# Fitting a minibinder to a surface of rings and charges

How does a small helical protein grip a surface that is both greasy and charged? This site, on a phosphoribosyltransferase domain-containing protein from Halomonadaceae, sets tryptophans and leucines beside acidic and basic side chains. A partner has to cover the former without stranding the latter away from water.

Target sequence: MQGKGGRWFAWLDRALVRTMPGYCSFCLAGAGDRPWCEKCLAGLPWHVSGCPVCSEPRPASVPSHMVCGHCLKRRPNFDQSWVPFLYEDEIAQLIQRFKFHADRRAGQILLQLMVHAFEMHNGPGEVQAIVTADLHSKRARERGFDQTRWLGQQLARTLDIPLHRAFRRRQTPTQRGLSRSARQRNVRHVYHVTSSLPARVWLLDDVMTTGATLDALSRACREQGAEHVVAGAIARTSAGRVI

Starting 72-residue minibinder: MTEKDLLILLVRLYKLAMKIKYNGPTPELVEEFERLKEEAERAADEMAREVGETDFVRQARDAIREIDRMLR

Predicted structure:
């Protein structure tokens, strides 16, 4: 299922730009220069309460410093995480469109949202490089386009810092319904970084589910000199949720 | 029926199809999708009667078919 979905998407995108310039991508009302209006931006599923280490979502009544049970039992190799959204509603749809349907407009909206979130929330703090993993997904291979690397490249340019790549050693199966521990075992030891890294790095993925991918990437980064590792993604799910 | 009106219906139909595809169908969502699909089809037919079988009308009908095909 490739190629054909892109043609009707491209037509629709051109038709919208031509007929409805400056309208909100979410509610279809006027929005000016941004792809969203202020009301829809405020209504996005912002991630405001989560584990300080892995961003596991939790009720606002839980103290902000409290680490979740999974991180207490087994601390991941990253020191903290920065994930601006929950994997819900409009954000989930944008990610699905970008990742699975070659919807380039969805990708541009996601990039602009990440830049906006960085400006409003000071992003991942002081970092000296971004690290992305080569995505070994069926969809990326089918289209020859790596959504996570593209996003990382754009963010690295915006921040004026280098982008480093982690490379896969072996095939990692994409399996839905896997338990959190099984996912971690499947992705553990699959990445390596060939260049020395600065001390403070920001890792980037599209969606953080169990954190297993980012944990494996963090391990590889520490082997190459990283001392403070911030795990990053566009969105966070609850542990065990299948994407 | 304007091009803008039909484009709005197409975007709504697409968003609903994505919701069904990735969150799973329910009788309510499937019924809403079929209603919206019929509405979009009627809007395309109305436009065709008013301005003819333009490239815009043909492309809009193709988009409706492709969105529906996402759910099969």
């Amino acid at each position: 299922m490739q190629g054909k979905g892109g043609r009707w998407f491209a037509w629709l995108d051109r038709a919208l730009v031509r007929t409805m310039p400056g309208y909100c991508s979410f509610c279809l009302a006027g929005a000016g220069d941004r792809p969203w209006c202020e009301k829809c931006l405020a209504g996005l599923p912002w991630h405001v309460s989560g584990c300080p280490v892995c961003s596991e979502p939790r009720p606002a009544s839980v103290p902000s410093h409290m680490v979740c049970g999974h991180c207490l039992k087994r601390r991941p190799n990253f020191d903290q995480s920065w994930v601006p959204f929950l994997y819900e509603d409009e954000i989930a749809q944008l990610i699905q469109r970008f990742k699975f349907h070659a919807d380039r407009r969805a990708g541009q909206i996601l990039l602009q949202l990440m830049v906006h979130a960085f400006e409003m929330h000071n992003g991942p703090g002081e970092v000296q490089a971004i690290v992305t993993a080569d995505l070994h997904s069926k969809r990326a291979r089918e289209r020859g386009f790596d959504q996570t690397r593209w996003l990382g490249q754009q963010l690295a340019r915006t921040l004026d810092i280098p982008l480093h790549r982690a490379f896969r050693r072996r095939q990692t199966p994409t399996q839905r319904g896997l338990s959190r521990s099984a996912r971690q075992r499947n992705v553990r030891h699959v990445y390596h970084v060939t260049s020395s890294l600065p001390a403070r790095v920001w890792l980037l993925d599209d969606v953080m589910t169990t954190g297993a991918t980012l944990d494996a990437l963090s391990r590889a980064c520490r082997e190459q000199g990283a001392e403070h590792v911030v795990a990053g993604a566009i969105a966070r799910t609850s542990a065990g949720r299948v994407i | 029926m304007t091009e803008k009106d039909l484009l709005i219906l197409l975007v709504r139909l697409y968003k609903l199809a994505m919701k069904i595809k990735y969150n799973g169908p329910t009788p309510e969502l499937v019924e809403e999708f079929e209603r919206l699909k019929e509405e979009a089809e009627r809007a395309a037919d109305e436009m065709a009667r008013e301005v003819g079988e333009t490239d815009f009308v043909r492309q809009a009908r193709d988009a409706i078919r492709e969105i529906d095909r996402m759910l099969r």

All structures and binding effects here are model predictions, so experiments might show otherwise.

Initially, the binder's first helix runs across the site, while its third meets target Trp8 and Trp11. Each round makes substitutions in the baseline, the best binder so far.

## Round 1

Problem: Would changing phenylalanine 56 to isoleucine make the design bind less well than the baseline?

Solution: No, it is predicted to bind better, and becomes the baseline. Binder Phe56 rests against target Trp11, which isoleucine only grazes. Elsewhere, binder Glu3 gains a hydrogen bond to target Thr19, while binder Leu7 and Ala63 reach target Trp11 and Trp8, respectively. The smaller residue may let this design settle differently.

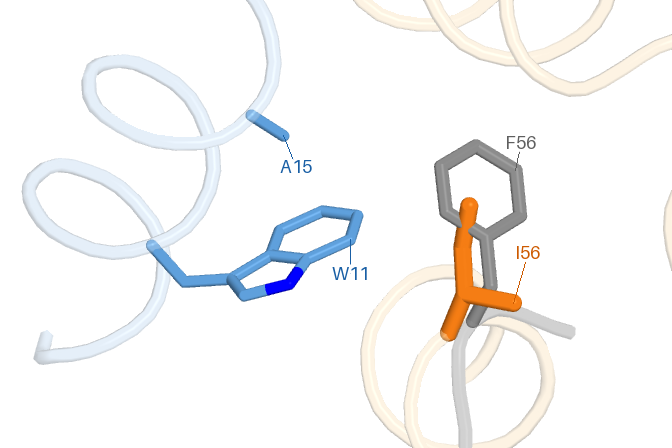
Phenylalanine 56 (old, gray) to isoleucine (new, orange), with target Trp11 and Ala15 in blue. Each close-up shows one of several predicted models, with close polar atoms joined by dashes; some don't hold up in repeat predictions, and the text doesn't count them.

## Round 2

Problem: Does changing alanine 63 to leucine hurt binding?

Solution: Yes, predicted binding suffers badly. On the third helix, alanine touches target Trp8, and leucine adds Phe9, Trp11 and Leu12. However, binder Leu7 and Tyr14 lose contacts, suggesting that the bulk displaces its neighbors.

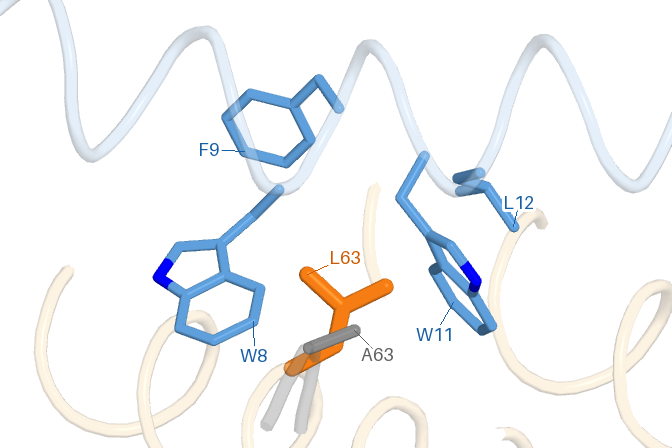
Alanine 63 to leucine, with target Trp8, Phe9, Trp11 and Leu12.

## Round 3

Problem: Does changing glutamine 59 to tryptophan enhance binding?

Solution: No, it sharply reduces predicted binding. The third-helix glutamine lies against target Trp11, whereas the variant cannot be placed reliably. The large ring may simply lack room.

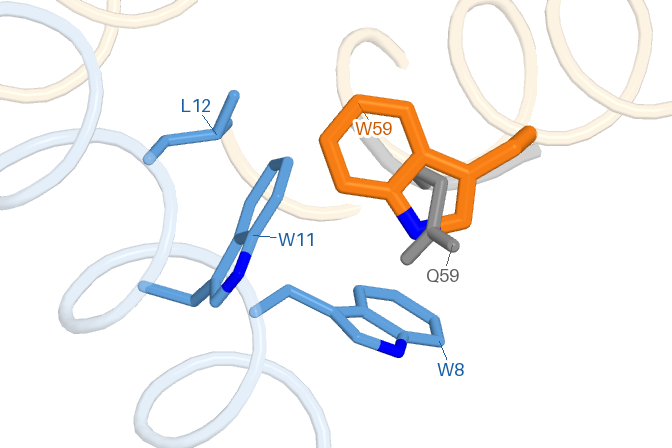
Glutamine 59 to tryptophan, with target Trp8, Trp11 and Leu12.

## Round 4

Problem: Would changing asparagine 23 to glutamine and alanine 63 to leucine weaken binding relative to the baseline?

Solution: Yes, modelled binding is weaker. Neither amide at binder position 23 holds a lasting contact. Leucine again reaches beyond target Trp8, while binder Tyr14 loses its hydrogen bond to target Arg97. Crowding is plausible, as in round 2.

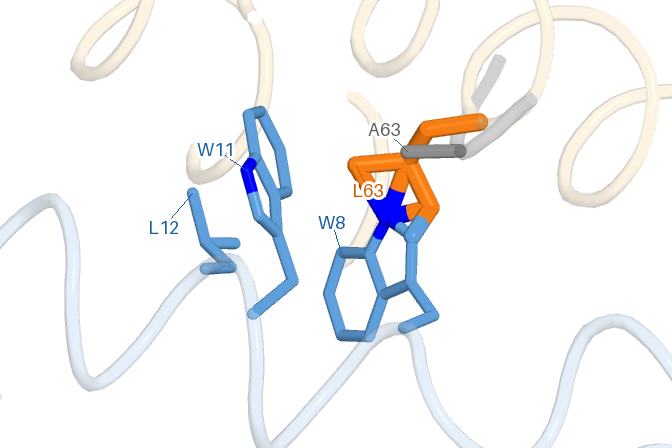
Alanine 63 to leucine, with target Trp8, Trp11 and Leu12.

## Round 5

Problem: Does changing glutamate 3 to lysine and tyrosine 14 to arginine hurt binding?

Solution: Yes, the predicted loss is large. In the baseline's first helix, Glu3 forms a salt bridge with target Arg18, and binder Tyr14 hydrogen-bonds to target Arg97 and Asp103. The variant's placement is uncertain. Lysine might repel target Arg18, but this pair cannot tell us which substitution is responsible.

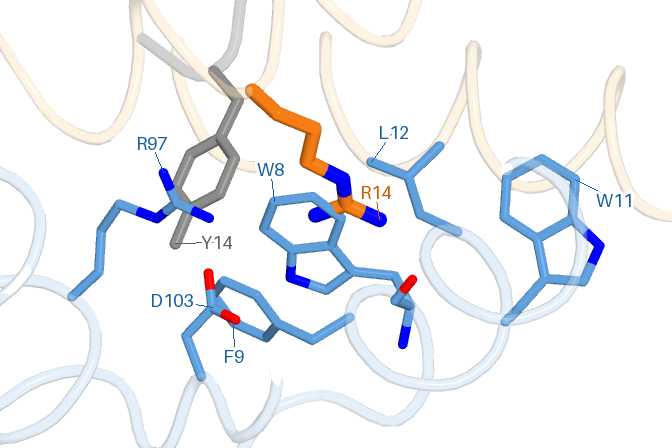
Tyrosine 14 to arginine, overlaid on the baseline's pose, with target Trp8, Phe9, Arg97 and Asp103.

## Round 6

Problem: Does changing glutamate 3 to leucine enhance binding?

Solution: No, predicted binding is about the same, so the baseline stays. Leucine gives up the salt bridge to target Arg18 and the hydrogen bond to Thr19, which it merely brushes. Those polar links may earn little more than they cost in lost hydration.

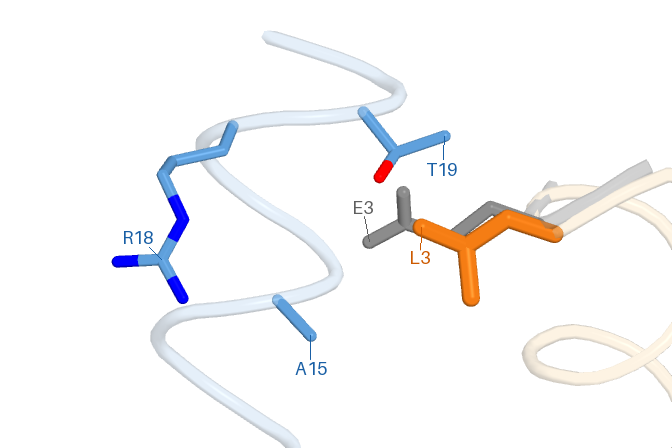
Glutamate 3 to leucine, with target Ala15, Arg18 and Thr19.

## Round 7

Problem: Would the glutamate 66 to aspartate variant bind less well than the baseline?

Solution: Yes, it is expected to bind less well. Both acids lean on target Trp8 from the third helix, but binder Tyr14 loses its hydrogen bond to target Arg97, and binder Tyr22 its packing against target His101. Shortening the side chain may shift this interface.

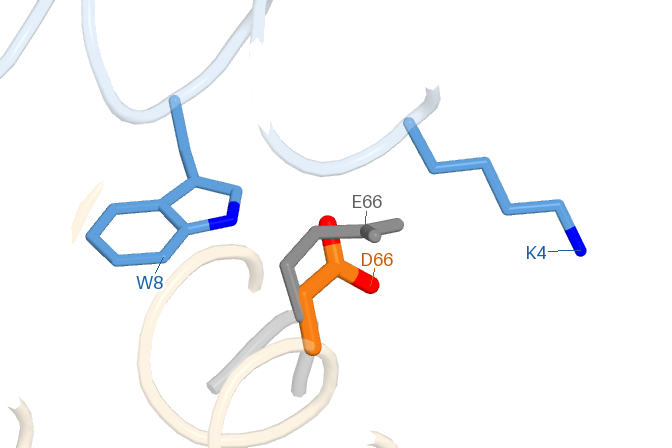
Glutamate 66 to aspartate, with target Lys4 and Trp8.

## Round 8

Problem: Does changing isoleucine 8 to arginine hurt binding?

Solution: Yes, computed binding falls steeply. Arginine keeps this first-helix position's contacts with target Met20 and Leu28, even adding a hydrogen bond to the latter's backbone. That probably cannot repay the cost of putting a charge against a greasy patch.

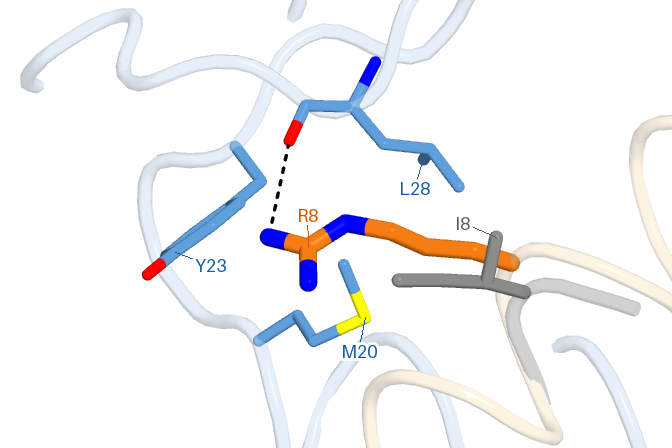
Isoleucine 8 to arginine, with target Met20, Tyr23 and Leu28.

## Round 9

Problem: Does changing tyrosine 14 to arginine and isoleucine 67 to methionine enhance binding?

Solution: Yes, it enhances predicted binding, and both substitutions enter the baseline. Like tyrosine, arginine lies along target Trp8 and Phe9, but it trades hydrogen bonds to target Arg97 and Asp103 for salt bridges with Asp13 and Asp103. These may outweigh the like charge of nearby target Arg97. Methionine keeps isoleucine's contact with target Trp8, perhaps fitting more flexibly.

Neither substitution earns sole credit, though we now see that the arginine from round 5 can be accommodated.

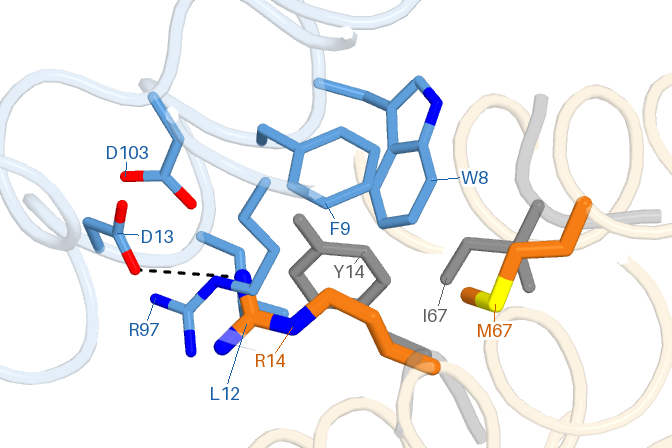
Tyrosine 14 to arginine and isoleucine 67 to methionine, with target Trp8, Asp13, Arg97 and Asp103.

## Round 10

Problem: Would returning isoleucine 56 to phenylalanine weaken binding relative to the baseline?

Solution: No, predicted binding improves, and phenylalanine is carried forward. Both residues sit against target Trp11, so the contacts do not explain the gain. Set beside round 1, this suggests that the preference depends on the surrounding sequence.

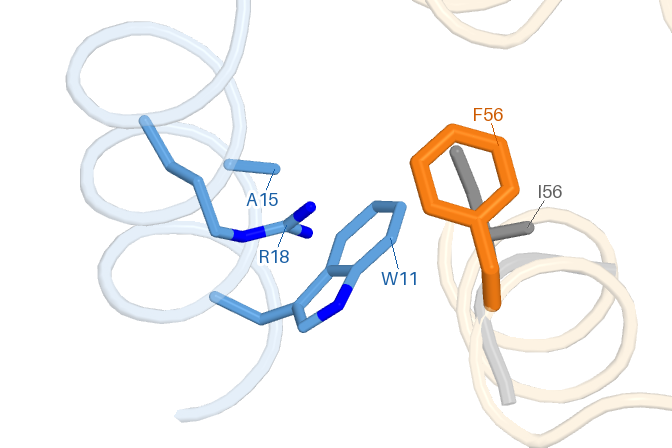
Isoleucine 56 to phenylalanine, with target Trp11, Ala15 and Arg18.

## Round 11

Problem: Does changing methionine 67 to aspartate hurt binding?

Solution: Yes, it hurts modelled binding. A hydrogen bond replaces the packing against target Trp8, and binder Arg14 loses its salt bridge with target Asp13. The tryptophan seems better served here by nonpolar cover.

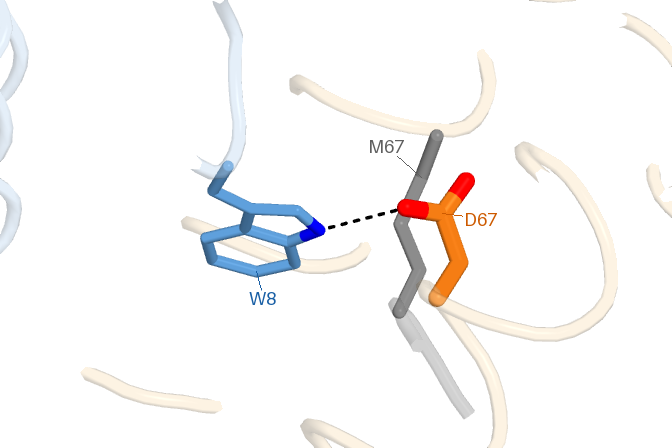
Methionine 67 to aspartate, with target Trp8.

## Round 12

Problem: Does changing leucine 7 to asparagine and tyrosine 22 to glutamine enhance binding?

Solution: No, predicted binding drops greatly. In the baseline, the leucine covers target Ala15, Leu16 and Thr19, while the tyrosine meets target Gln96, Phe100 and His101. No dependable arrangement emerges for the variant. Amides may loosen both ends of the first helix, but their effects cannot be separated.

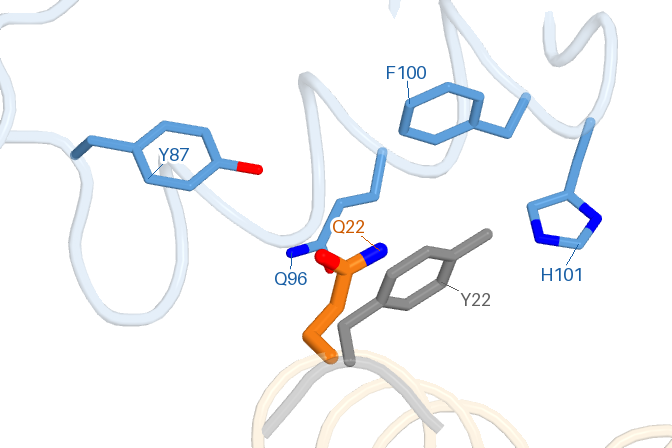
Tyrosine 22 to glutamine, overlaid on the baseline's pose, with target Gln96, Phe100 and His101.

## Round 13

Problem: Would the methionine 70 to isoleucine variant bind less well than the baseline?

Solution: Yes, the prediction is weaker binding. Near the third helix's end, methionine skims target Trp8 and His101, while isoleucine makes no consistent contact. Reach may matter, although such faint contacts explain little.

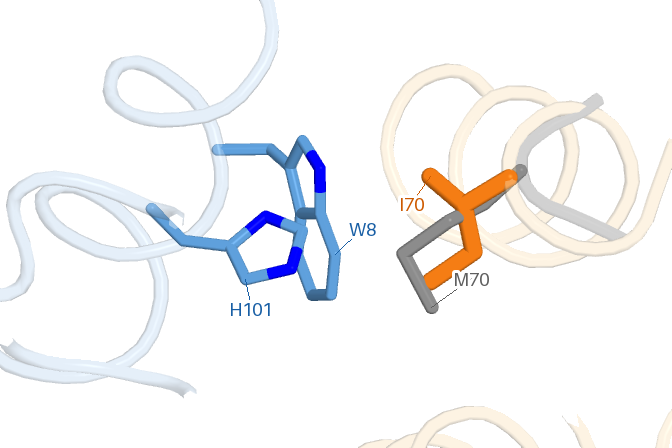
Methionine 70 to isoleucine, with target Trp8 and His101.

## Round 14

Problem: Does changing tyrosine 22 to phenylalanine and glutamine 59 to isoleucine hurt binding?

Solution: Yes, computed binding is far worse. Phenylalanine still touches target Gln96 and Phe100 but, lacking a hydroxyl, loses the hydrogen bond to His101. Isoleucine, like glutamine, contacts target Trp11. The missing bond is a suspect, though either substitution could contribute.

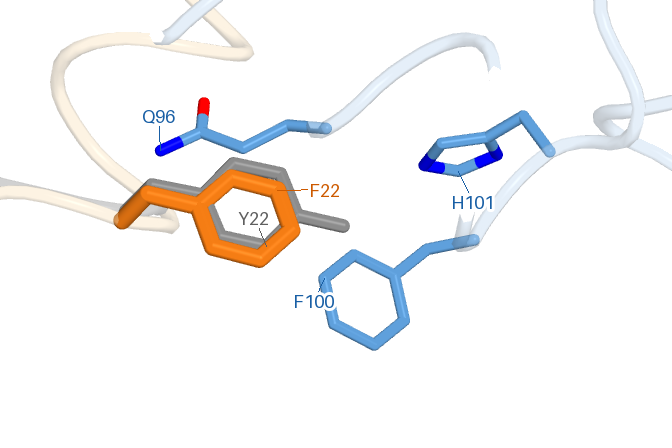
Tyrosine 22 to phenylalanine, with target Gln96, Phe100 and His101.

## Round 15

Problem: Does changing arginine 69 to lysine enhance binding?

Solution: No, predicted binding is essentially unaltered, and arginine stays. It sits on the third helix near the like charge of target Lys4, whereas its replacement has no persistent contact. Any repulsion relieved appears minor.

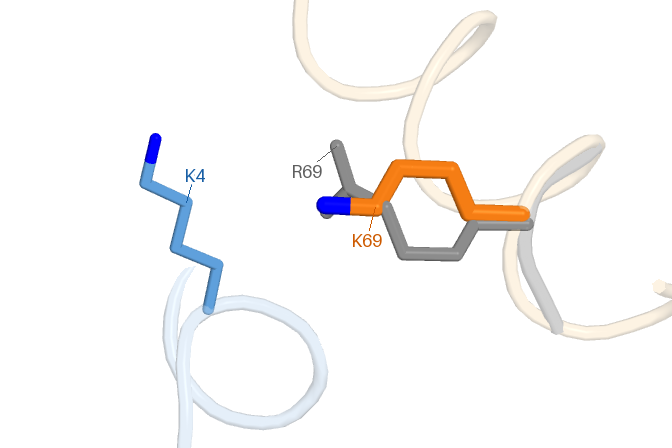
Arginine 69 to lysine, with target Lys4.

## Round 16

Problem: Would the tyrosine 22 to methionine variant bind less well than the baseline?

Solution: Yes, modelled binding declines. Methionine keeps target Gln96 and picks up Ala92 and Gln93, but loses Phe100 and the hydrogen bond to His101. This corner seems to suit a ring with a polar tip.

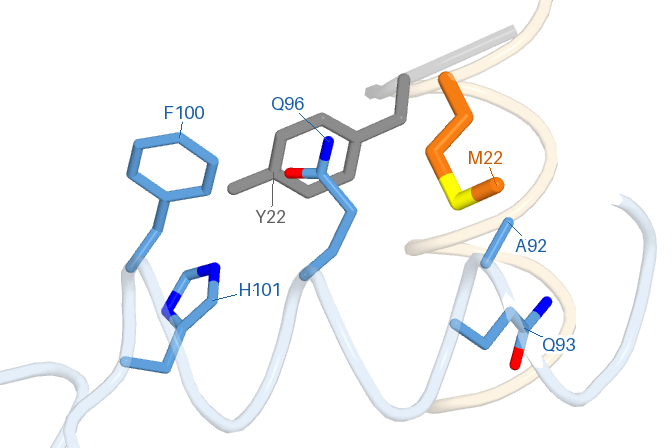
Tyrosine 22 to methionine, with target Ala92, Gln93, Gln96, Phe100 and His101.

## Round 17

Problem: Does changing glutamate 66 to aspartate hurt the present baseline's binding?

Solution: No, predicted binding is essentially unchanged, and glutamate stays. Either acid rests against target Trp8, and this time nothing is lost elsewhere. The penalty in round 7 may have depended on binder Tyr14, since replaced.

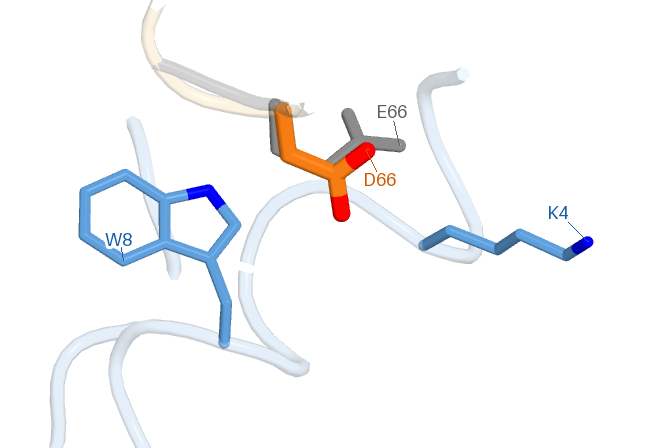
Glutamate 66 to aspartate, with target Lys4 and Trp8.

## Round 18

Problem: Does changing alanine 60 to leucine enhance binding?

Solution: No, it reduces expected binding. Both residues only graze target Trp11 from the third helix, and binder Lys4 and Met70 actually gain contacts. The contacts leave this loss unexplained.

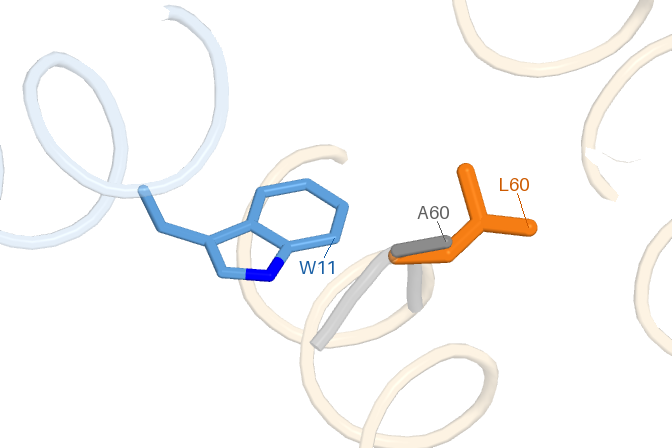
Alanine 60 to leucine, with target Trp11.

## What does this target want?

The best design comes from round 10: MTEKDLLILLVRLRKLAMKIKYNGPTPELVEEFERLKEEAERAADEMAREVGETDFVRQARDAIREMDRMLR

It differs from the start only by tyrosine 14 to arginine and isoleucine 67 to methionine, yet is predicted to bind far better, with a confidently modelled interface.

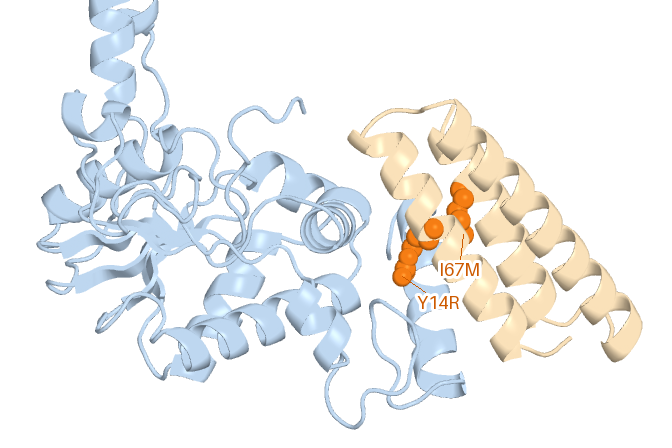
The final complex, with the target pale blue, the binder pale orange, and binder Arg14 and Met67 as orange spheres.

On the first helix, the predictions favor nonpolar side chains at binder positions 7 and 8. Together with binder Leu10 and Val11, which go untested, they cover the target patch around Leu12, Leu16, Met20 and Leu28. Binder Arg14, favored in company with Met67, lies against target Trp8 and Phe9 and pairs with target Asp13 in the final model. Farther along, binder Met18, also untested, packs broadly, and binder Tyr22 offers a ring to target Phe100 and a hydrogen bond to target His101.

On the third helix, the predictions favor methionine at 67 and 70, small alanines at 60 and 63, and glutamine at 59. Phenylalanine is preferred at 56 once binder Arg14 and Met67 are present.

They argue against added bulk beside the target's tryptophans, charge at binder positions 8 and 67, and replacing binder Tyr22. Extra contacts alone do not ensure better predicted binding, and a substitution deserves another look when its neighbors change.